The starting design was a 114-residue nanobody set against an ABM domain-containing protein from a Marinimicrobia bacterium. Its CDR2 loop lay between a target helix and the neighbouring strands, while CDR1 and CDR3 leaned on the helix. All structures and binding effects described here were computed and would need confirming by experiment.

Target sequence: MALANTPKPPYYAVIFTSQHTGKEKEEYGRTSAKMVDLANKQPGFLGVDSVRDESGKGITSVYWKDKESIDAWRNHPKHKKVKKRGRAIWYENYFLRIAKVEKDYGKI

Starting nanobody: QVQLVESGGGLVQAEGSLRLSCLVSGDVSNMYLIGWYRQAPGKQREFVARIDFFGLIDYADSVRGRFTISKDNSKKTLYLQMGSLQPEDTAVYYCRLYSGDEYWGQGTQVTVSS

Here is the predicted structure of the unmutated complex.
Amino acid sequence: MALANTPKPPYYAVIFTSQHTGKEKEEYGRTSAKMVDLANKQPGFLGVDSVRDESGKGITSVYWKDKESIDAWRNHPKHKKVKKRGRAIWYENYFLRIAKVEKDYGKI
Amino acid sequence: QVQLVESGGGLVQAEGSLRLSCLVSGDVSNMYLIGWYRQAPGKQREFVARIDFFGLIDYADSVRGRFTISKDNSKKTLYLQMGSLQPEDTAVYYCRLYSGDEYWGQGTQVTVSS
């Protein structure tokens, strides 16, 4: 997965940290791929960065144009259903942070 | 049009090693789910290894500890490092990509002689 190439700030980052249970890895992989594809088609989606180590600990940052886009995605029926399954089966622990990105720089 | 091209197959003696590559080309924006499958003569295609979008790796039990999957997103390339190869690893190895649609490569032959 290539590094996200976001537009100039400001924009928002939704940072999801989690510990995967190791359960249902194939179903998780297919479902998560479908959700990223759906998110990529949502208004205000700007990109995503994600890593997960061999122990199942991971960080995913999803970038959005504005808070309205984040709220719309949070309330999307398909996303809500998948999140419920994640809480029940796929994630042992997780935490979500929403931050405004006021500056960025680097080499992409 | 998306194309997957495998390379790195060949003939190798038992206990040997090979490294397979899969180059993803064409109009693809994200490699959401990518992995390796194999098909031996007279058998059904079977799962070998997979990396999902979030980086979670899974292996078939038969190859765990001997094979290592990795990817390079900047080069759009998937790798399979195969060690401690045995005759039962002889198969055509296929690269598989999910990126909104499902894509398969044409395969690369791996032959392990005793």

Residues were numbered sequentially along each chain, not by an antibody scheme. Each round made one or two swaps in the nanobody and compared the result with the working design, the best found up to then.

The first round tried Tyr32Met + Arg50Asn. Tyr32 had rested on the target helix at Ala33, Val36 and Asp37, and Arg50 on the target's Glu26. The pair was predicted to weaken binding. No reliable pose emerged, perhaps because a ring and a complementary positive charge were lost together.

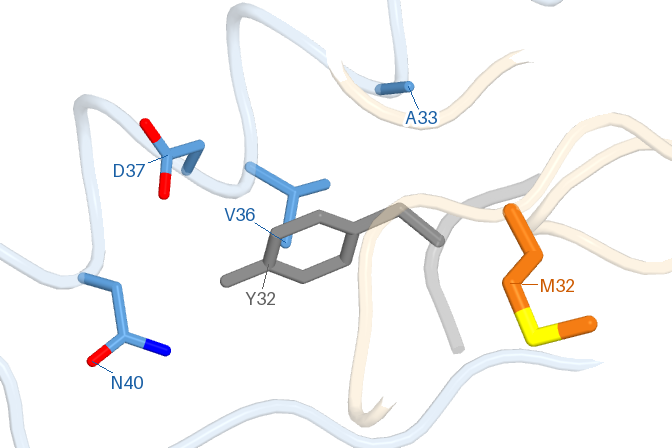
Tyr32Met near target Ala33, Val36, Asp37 and Asn40, with the old side chain gray, the new one orange and target residues blue. These views use one predicted model apiece and draw its polar contacts as dashes; the text follows the consensus of the predictions, so the two can differ.

Leu33Gln + Leu56His replaced two leucines, the first lying on the target's Gly29 and Arg30, the second among its His20, Lys25, Tyr28 and Arg52. Affinity was expected to fall sharply. The complex could not be placed with confidence; polar replacements may have suited these packing sites poorly.

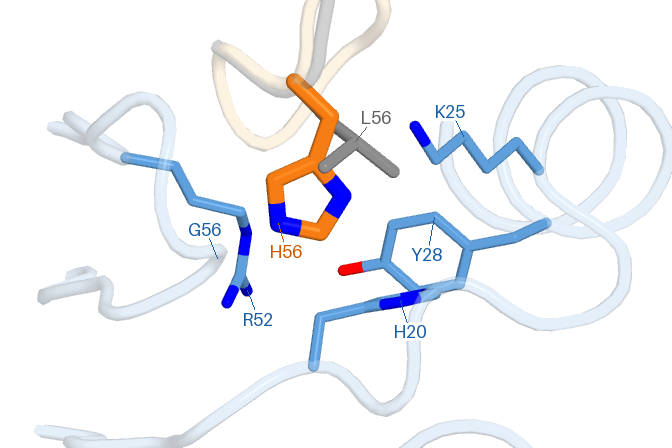
Leu56His, laid onto the earlier pose, near target His20, Lys25, Tyr28 and Arg52.

In Phe53Tyr + Asp58Ser, the outgoing phenylalanine had touched the target's Met1, Val36 and Val48, and the aspartate its Lys25. This was predicted to diminish binding greatly, and the pose was uncertain. Either the added hydroxyl or the loss of an acid beside the lysine could have been responsible.

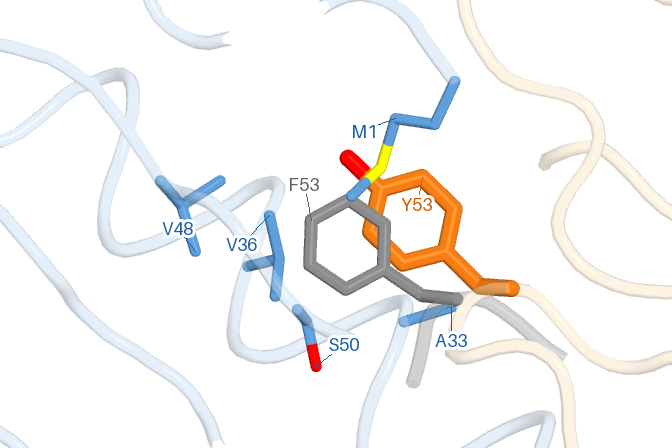
Phe53Tyr near target Met1, Val36 and Val48.

Asp52Ser + Phe53Leu changed the same ring along with Asp52, which sat against the target's Tyr28 and Gly29. A large reduction in affinity was expected. There was no dependable pose to inspect, but two smaller side chains might have left the surface underfilled.

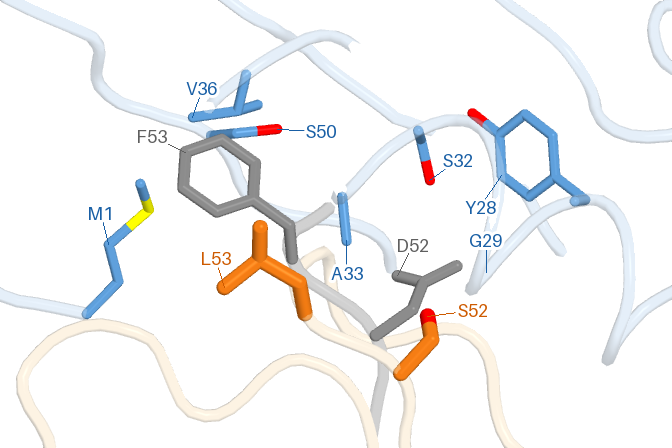
Asp52Ser + Phe53Leu near target Met1, Tyr28, Gly29 and Val36.

Asp52Ser + Phe53Ile put a differently branched side chain at the same hydrophobic patch. It too was predicted to weaken binding severely, with no settled pose. Since both rounds shared Asp52Ser, neither isolated the cost of losing the ring.

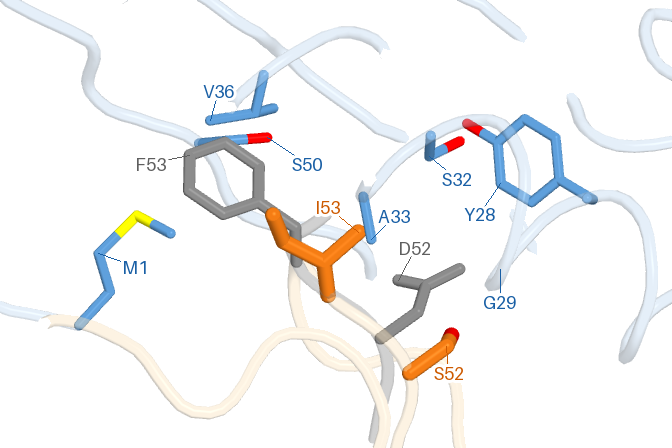
Asp52Ser + Phe53Ile near target Met1, Tyr28, Gly29 and Val36.

Ile57Val shortened a CDR2 residue that only grazed the target's Lys25. Predicted binding was essentially unchanged, and the starting design was retained. Valine brushed the target's Lys25 and Glu54, consistent with a peripheral side chain.

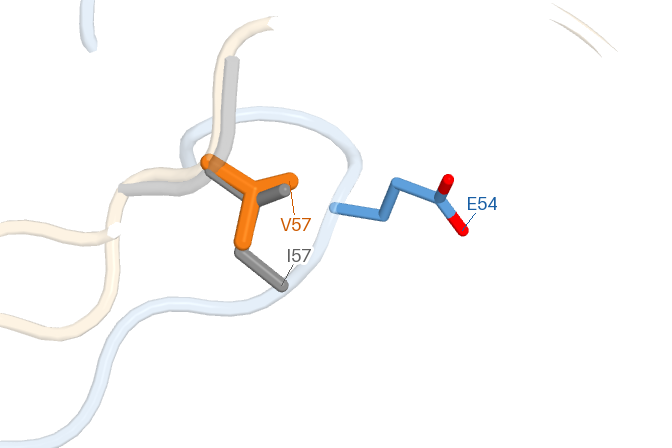
Ile57Val near target Glu54.

Next came Tyr32Trp + Phe54Leu. Tyr32 lay on the target helix, while Phe54 reached the target's Tyr28, Ser32, Val36, Ser50 and Thr60 and made a backbone-to-backbone hydrogen bond with its Arg52. The swaps were expected to reduce affinity substantially. With the pose unresolved, crowding by tryptophan and poorer filling by leucine both remained possible.

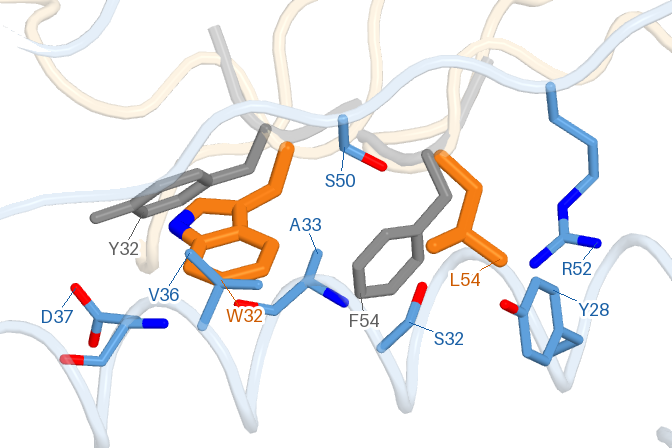
Tyr32Trp + Phe54Leu, laid onto the earlier pose, near target Tyr28, Ser32, Val36, Asp37 and Ser50.

Phe53Leu + Leu56Phe removed the ring beside the target's valines and added one beside its Tyr28 and Arg52. Binding was predicted to diminish markedly, and no convincing pose was found. Every variant lacking a ring at position 53 had so far fared badly, though always with a second swap.

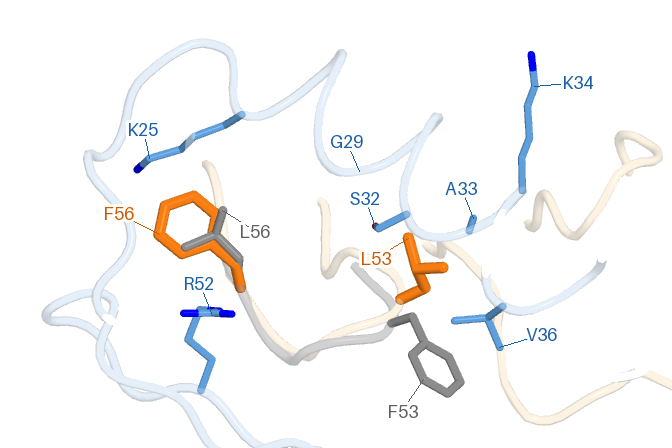
Phe53Leu + Leu56Phe, laid onto the earlier pose, near target Lys25, Ser32, Val36 and Arg52.

Phe53Tyr + Leu56Trp revisited those two sites. The combination was predicted to strengthen binding and became the working design. Tyr53 touched the target's Met1 and Val36. Trp56 kept the leucine's partners, added the target's Glu54 and Gly56, and hydrogen-bonded to the backbone of its Asp53. The nanobody's Arg64 also gained a salt bridge to target Glu54, although some packing elsewhere was lost. The broad indole, with its hydrogen-bond donor, plausibly helped, and tyrosine at 53 was evidently acceptable in this company.

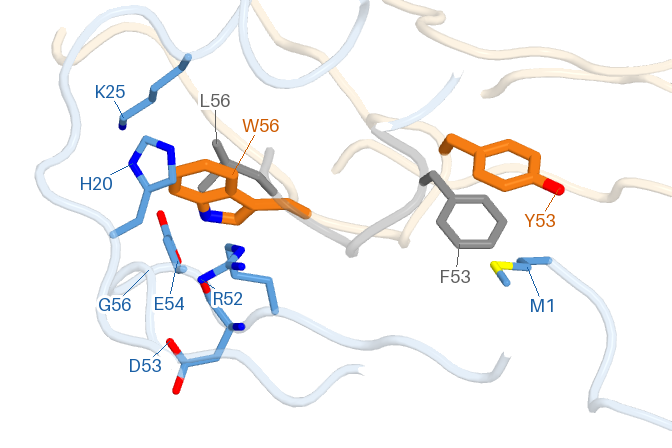
Phe53Tyr + Leu56Trp near target Met1, His20, Lys25, Arg52 and Asp53.

Phe54Gln + Ile57Leu followed. Phe54 now touched the target's Met1, Ser32, Val36 and Ser50, and Ile57 skimmed its Glu54. These swaps were expected to enhance affinity and were carried forward. Gln54 hydrogen-bonded to the target's Tyr28, Ser50, Arg52 and Thr60 and paired with the Arg52 backbone, while Leu57 made only glancing contact with target Lys25. Salt bridges from the nanobody's Arg64 and Arg96 disappeared. An amide probably suited this hydroxyl-rich pocket better than a ring, though the glutamine was not tested alone.

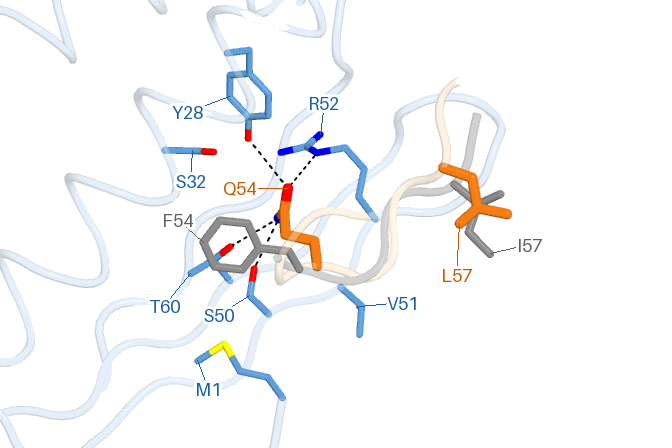
Phe54Gln + Ile57Leu near target Tyr28, Ser50, Arg52 and Thr60.

Trp56Ser removed the indole lying among the target's His20, Lys25, Tyr28, Arg52 and Gly56. A steep drop in affinity was predicted, and the pose became unreliable. This single swap suggested that the site needed far more bulk than serine offered.

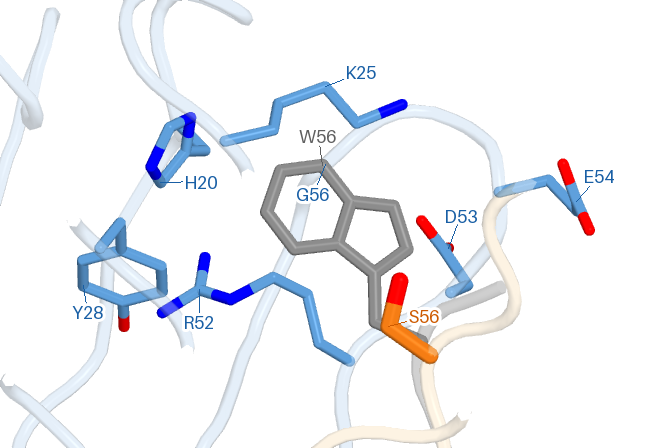
Trp56Ser near target His20, Lys25, Tyr28 and Arg52.

In CDR3, Arg96Glu + Tyr98Trp changed an arginine close to the target's like-charged Arg30 and a tyrosine resting on its Ala33 and Lys34. The pair was predicted to boost binding and entered the working design. Glu96 formed a salt bridge with target Arg30, and Trp98 extended the helix contact to Asp37. Elsewhere, the backbone of the nanobody's Leu57 gained a hydrogen bond to target Lys25. Turning repulsion into attraction likely helped, as might the larger ring.

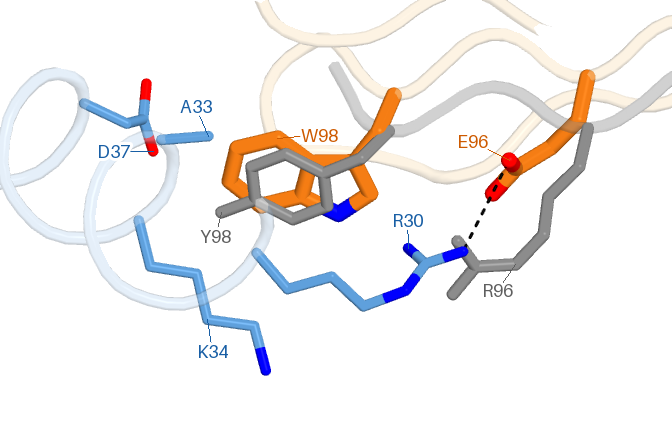
Arg96Glu + Tyr98Trp near target Arg30, Ala33, Lys34 and Asp37.

Leu57Met + Glu96Arg altered the residues making those new links to the target's Lys25 and Arg30. It was expected to reduce affinity and was set aside. Met57 had no stable contact, and Arg96 bridged to target Glu26 but again sat near Arg30. The result fitted a preference for an acid at 96, although the methionine may have shared the cost.

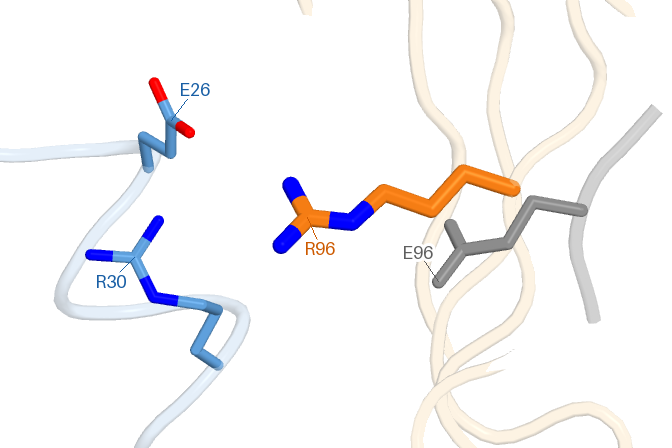
Glu96Arg near target Glu26 and Arg30.

Tyr32Pro + Tyr53Gln replaced two rings. Tyr32 touched the target's Met1 and Val36 and hydrogen-bonded to its Asp37 and Asn40; Tyr53 covered its Met1, Ser32, Ala33, Val36 and Ser50. Binding was predicted to weaken greatly, with no trustworthy pose. Lost aromatic packing was a likely cause, and proline may also have distorted CDR1.

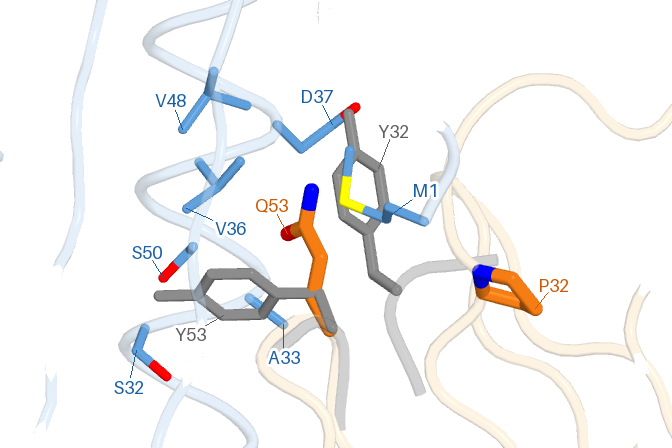
Tyr32Pro + Tyr53Gln, laid onto the earlier pose, near target Met1, Ser32, Val36 and Asp37.

Met31Phe changed a CDR1 residue that scarcely reached the target's Met1. On its own it was predicted to strengthen binding, and it was kept. Phe31 packed against the target's Met1, Ala33, Val36, Asp37, Asn40 and Val48, displacing some contacts of the nanobody's Tyr32, while Arg50 gained a salt bridge to target Glu26. The rigid ring seemed to fill a largely hydrophobic patch that methionine had left open.

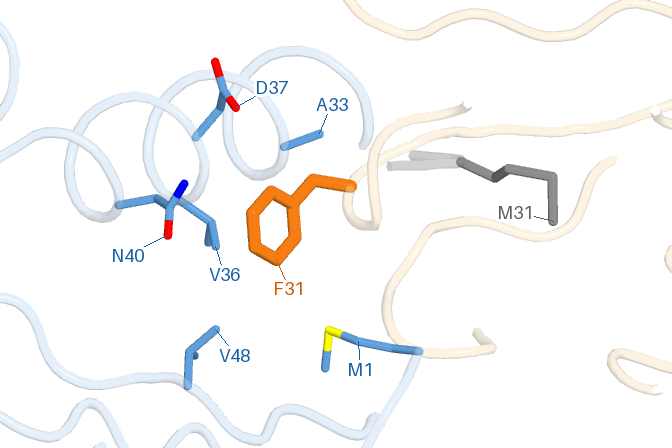
Met31Phe, with the old binder laid onto the new pose, near target Met1, Val36, Asn40 and Val48.

Asn30Leu + Tyr53Asp involved an asparagine at the fringe of the target's Met1 and the tyrosine over its Ser32, Ala33 and Val36. The expected loss of affinity was large, and the pose was indeterminate. Burying a charge against alanine and valine would probably be costly, though the leucine's part was unknown.

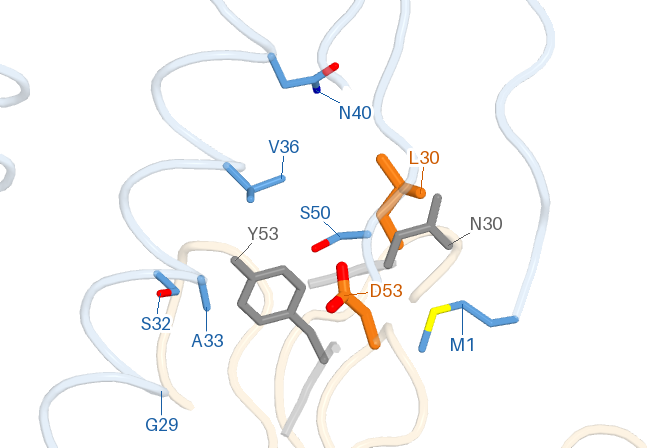
Asn30Leu + Tyr53Asp near target Met1, Ser32, Ala33 and Val36.

With Leu33Asn + Arg50Lys, the design gave up the leucine on the target's Gly29 and Arg30 and the arginine bridging to its Glu26. This was predicted to diminish binding heavily, leaving no credible pose. Lysine preserved the charge, so lost leucine packing or arginine's particular geometry may have mattered.

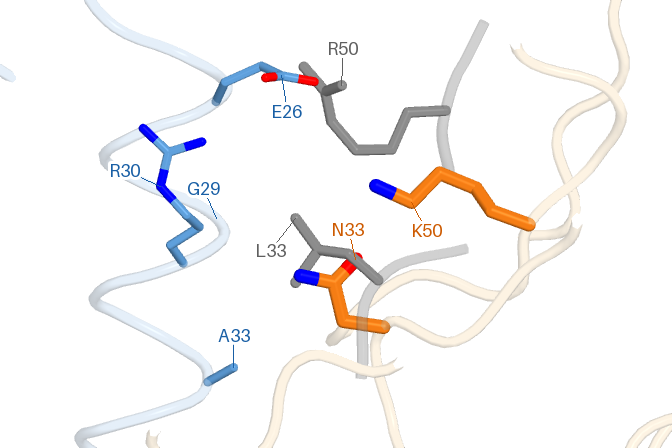
Leu33Asn + Arg50Lys near target Glu26, Gly29 and Arg30.

Ser29Ala removed a hydroxyl from a CDR1 residue in only faint contact with the target's Asp37. Affinity was expected to decline steeply. Ala29 made no persistent contact, and the nanobody's Phe31 lost touch with target Asn40. These small changes did not explain so large an effect; the serine may have supported the loop's shape.

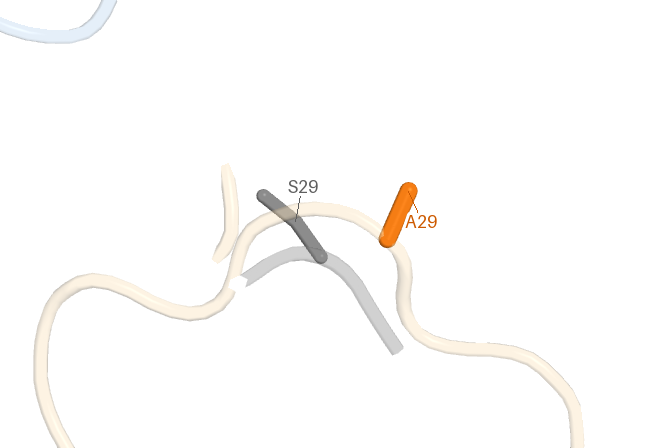
Ser29Ala, with the old binder laid onto the new pose and no target residue close enough to draw.

The best design overall carried Met31Phe + Phe53Tyr + Phe54Gln + Leu56Trp + Ile57Leu + Arg96Glu + Tyr98Trp. It had a confidently modelled interface and was predicted to bind far more strongly than the start.

Final nanobody: QVQLVESGGGLVQAEGSLRLSCLVSGDVSNFYLIGWYRQAPGKQREFVARIDYQGWLDYADSVRGRFTISKDNSKKTLYLQMGSLQPEDTAVYYCELWSGDEYWGQGTQVTVSS

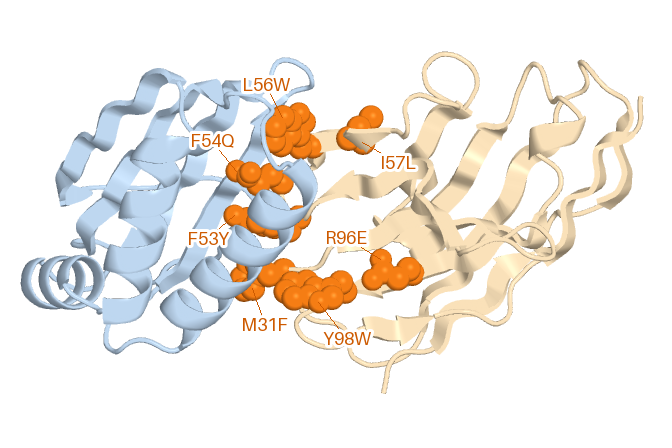
The final complex, with the target pale blue, the binder pale orange and side chains differing from the start as orange spheres.

Against this target, the predictions favored aromatic side chains at nanobody positions 31, 53 and 98, covering the helix around Ala33, Lys34 and Val36, with Leu33 over the target's Gly29 and Arg30. Toward the strands, they favored a hydrogen-bonding glutamine at 54 and a bulky tryptophan at 56. The preferred charges complemented the target: Glu96 faced its Arg30, Arg50 its Glu26, and Asp58 its Lys25. The clearest single swaps to avoid were shrinking Trp56 to serine and removing the hydroxyl of Ser29. Paired swaps argued, less directly, against non-aromatic residues at 53, polar ones at 33 and a positive charge at 96.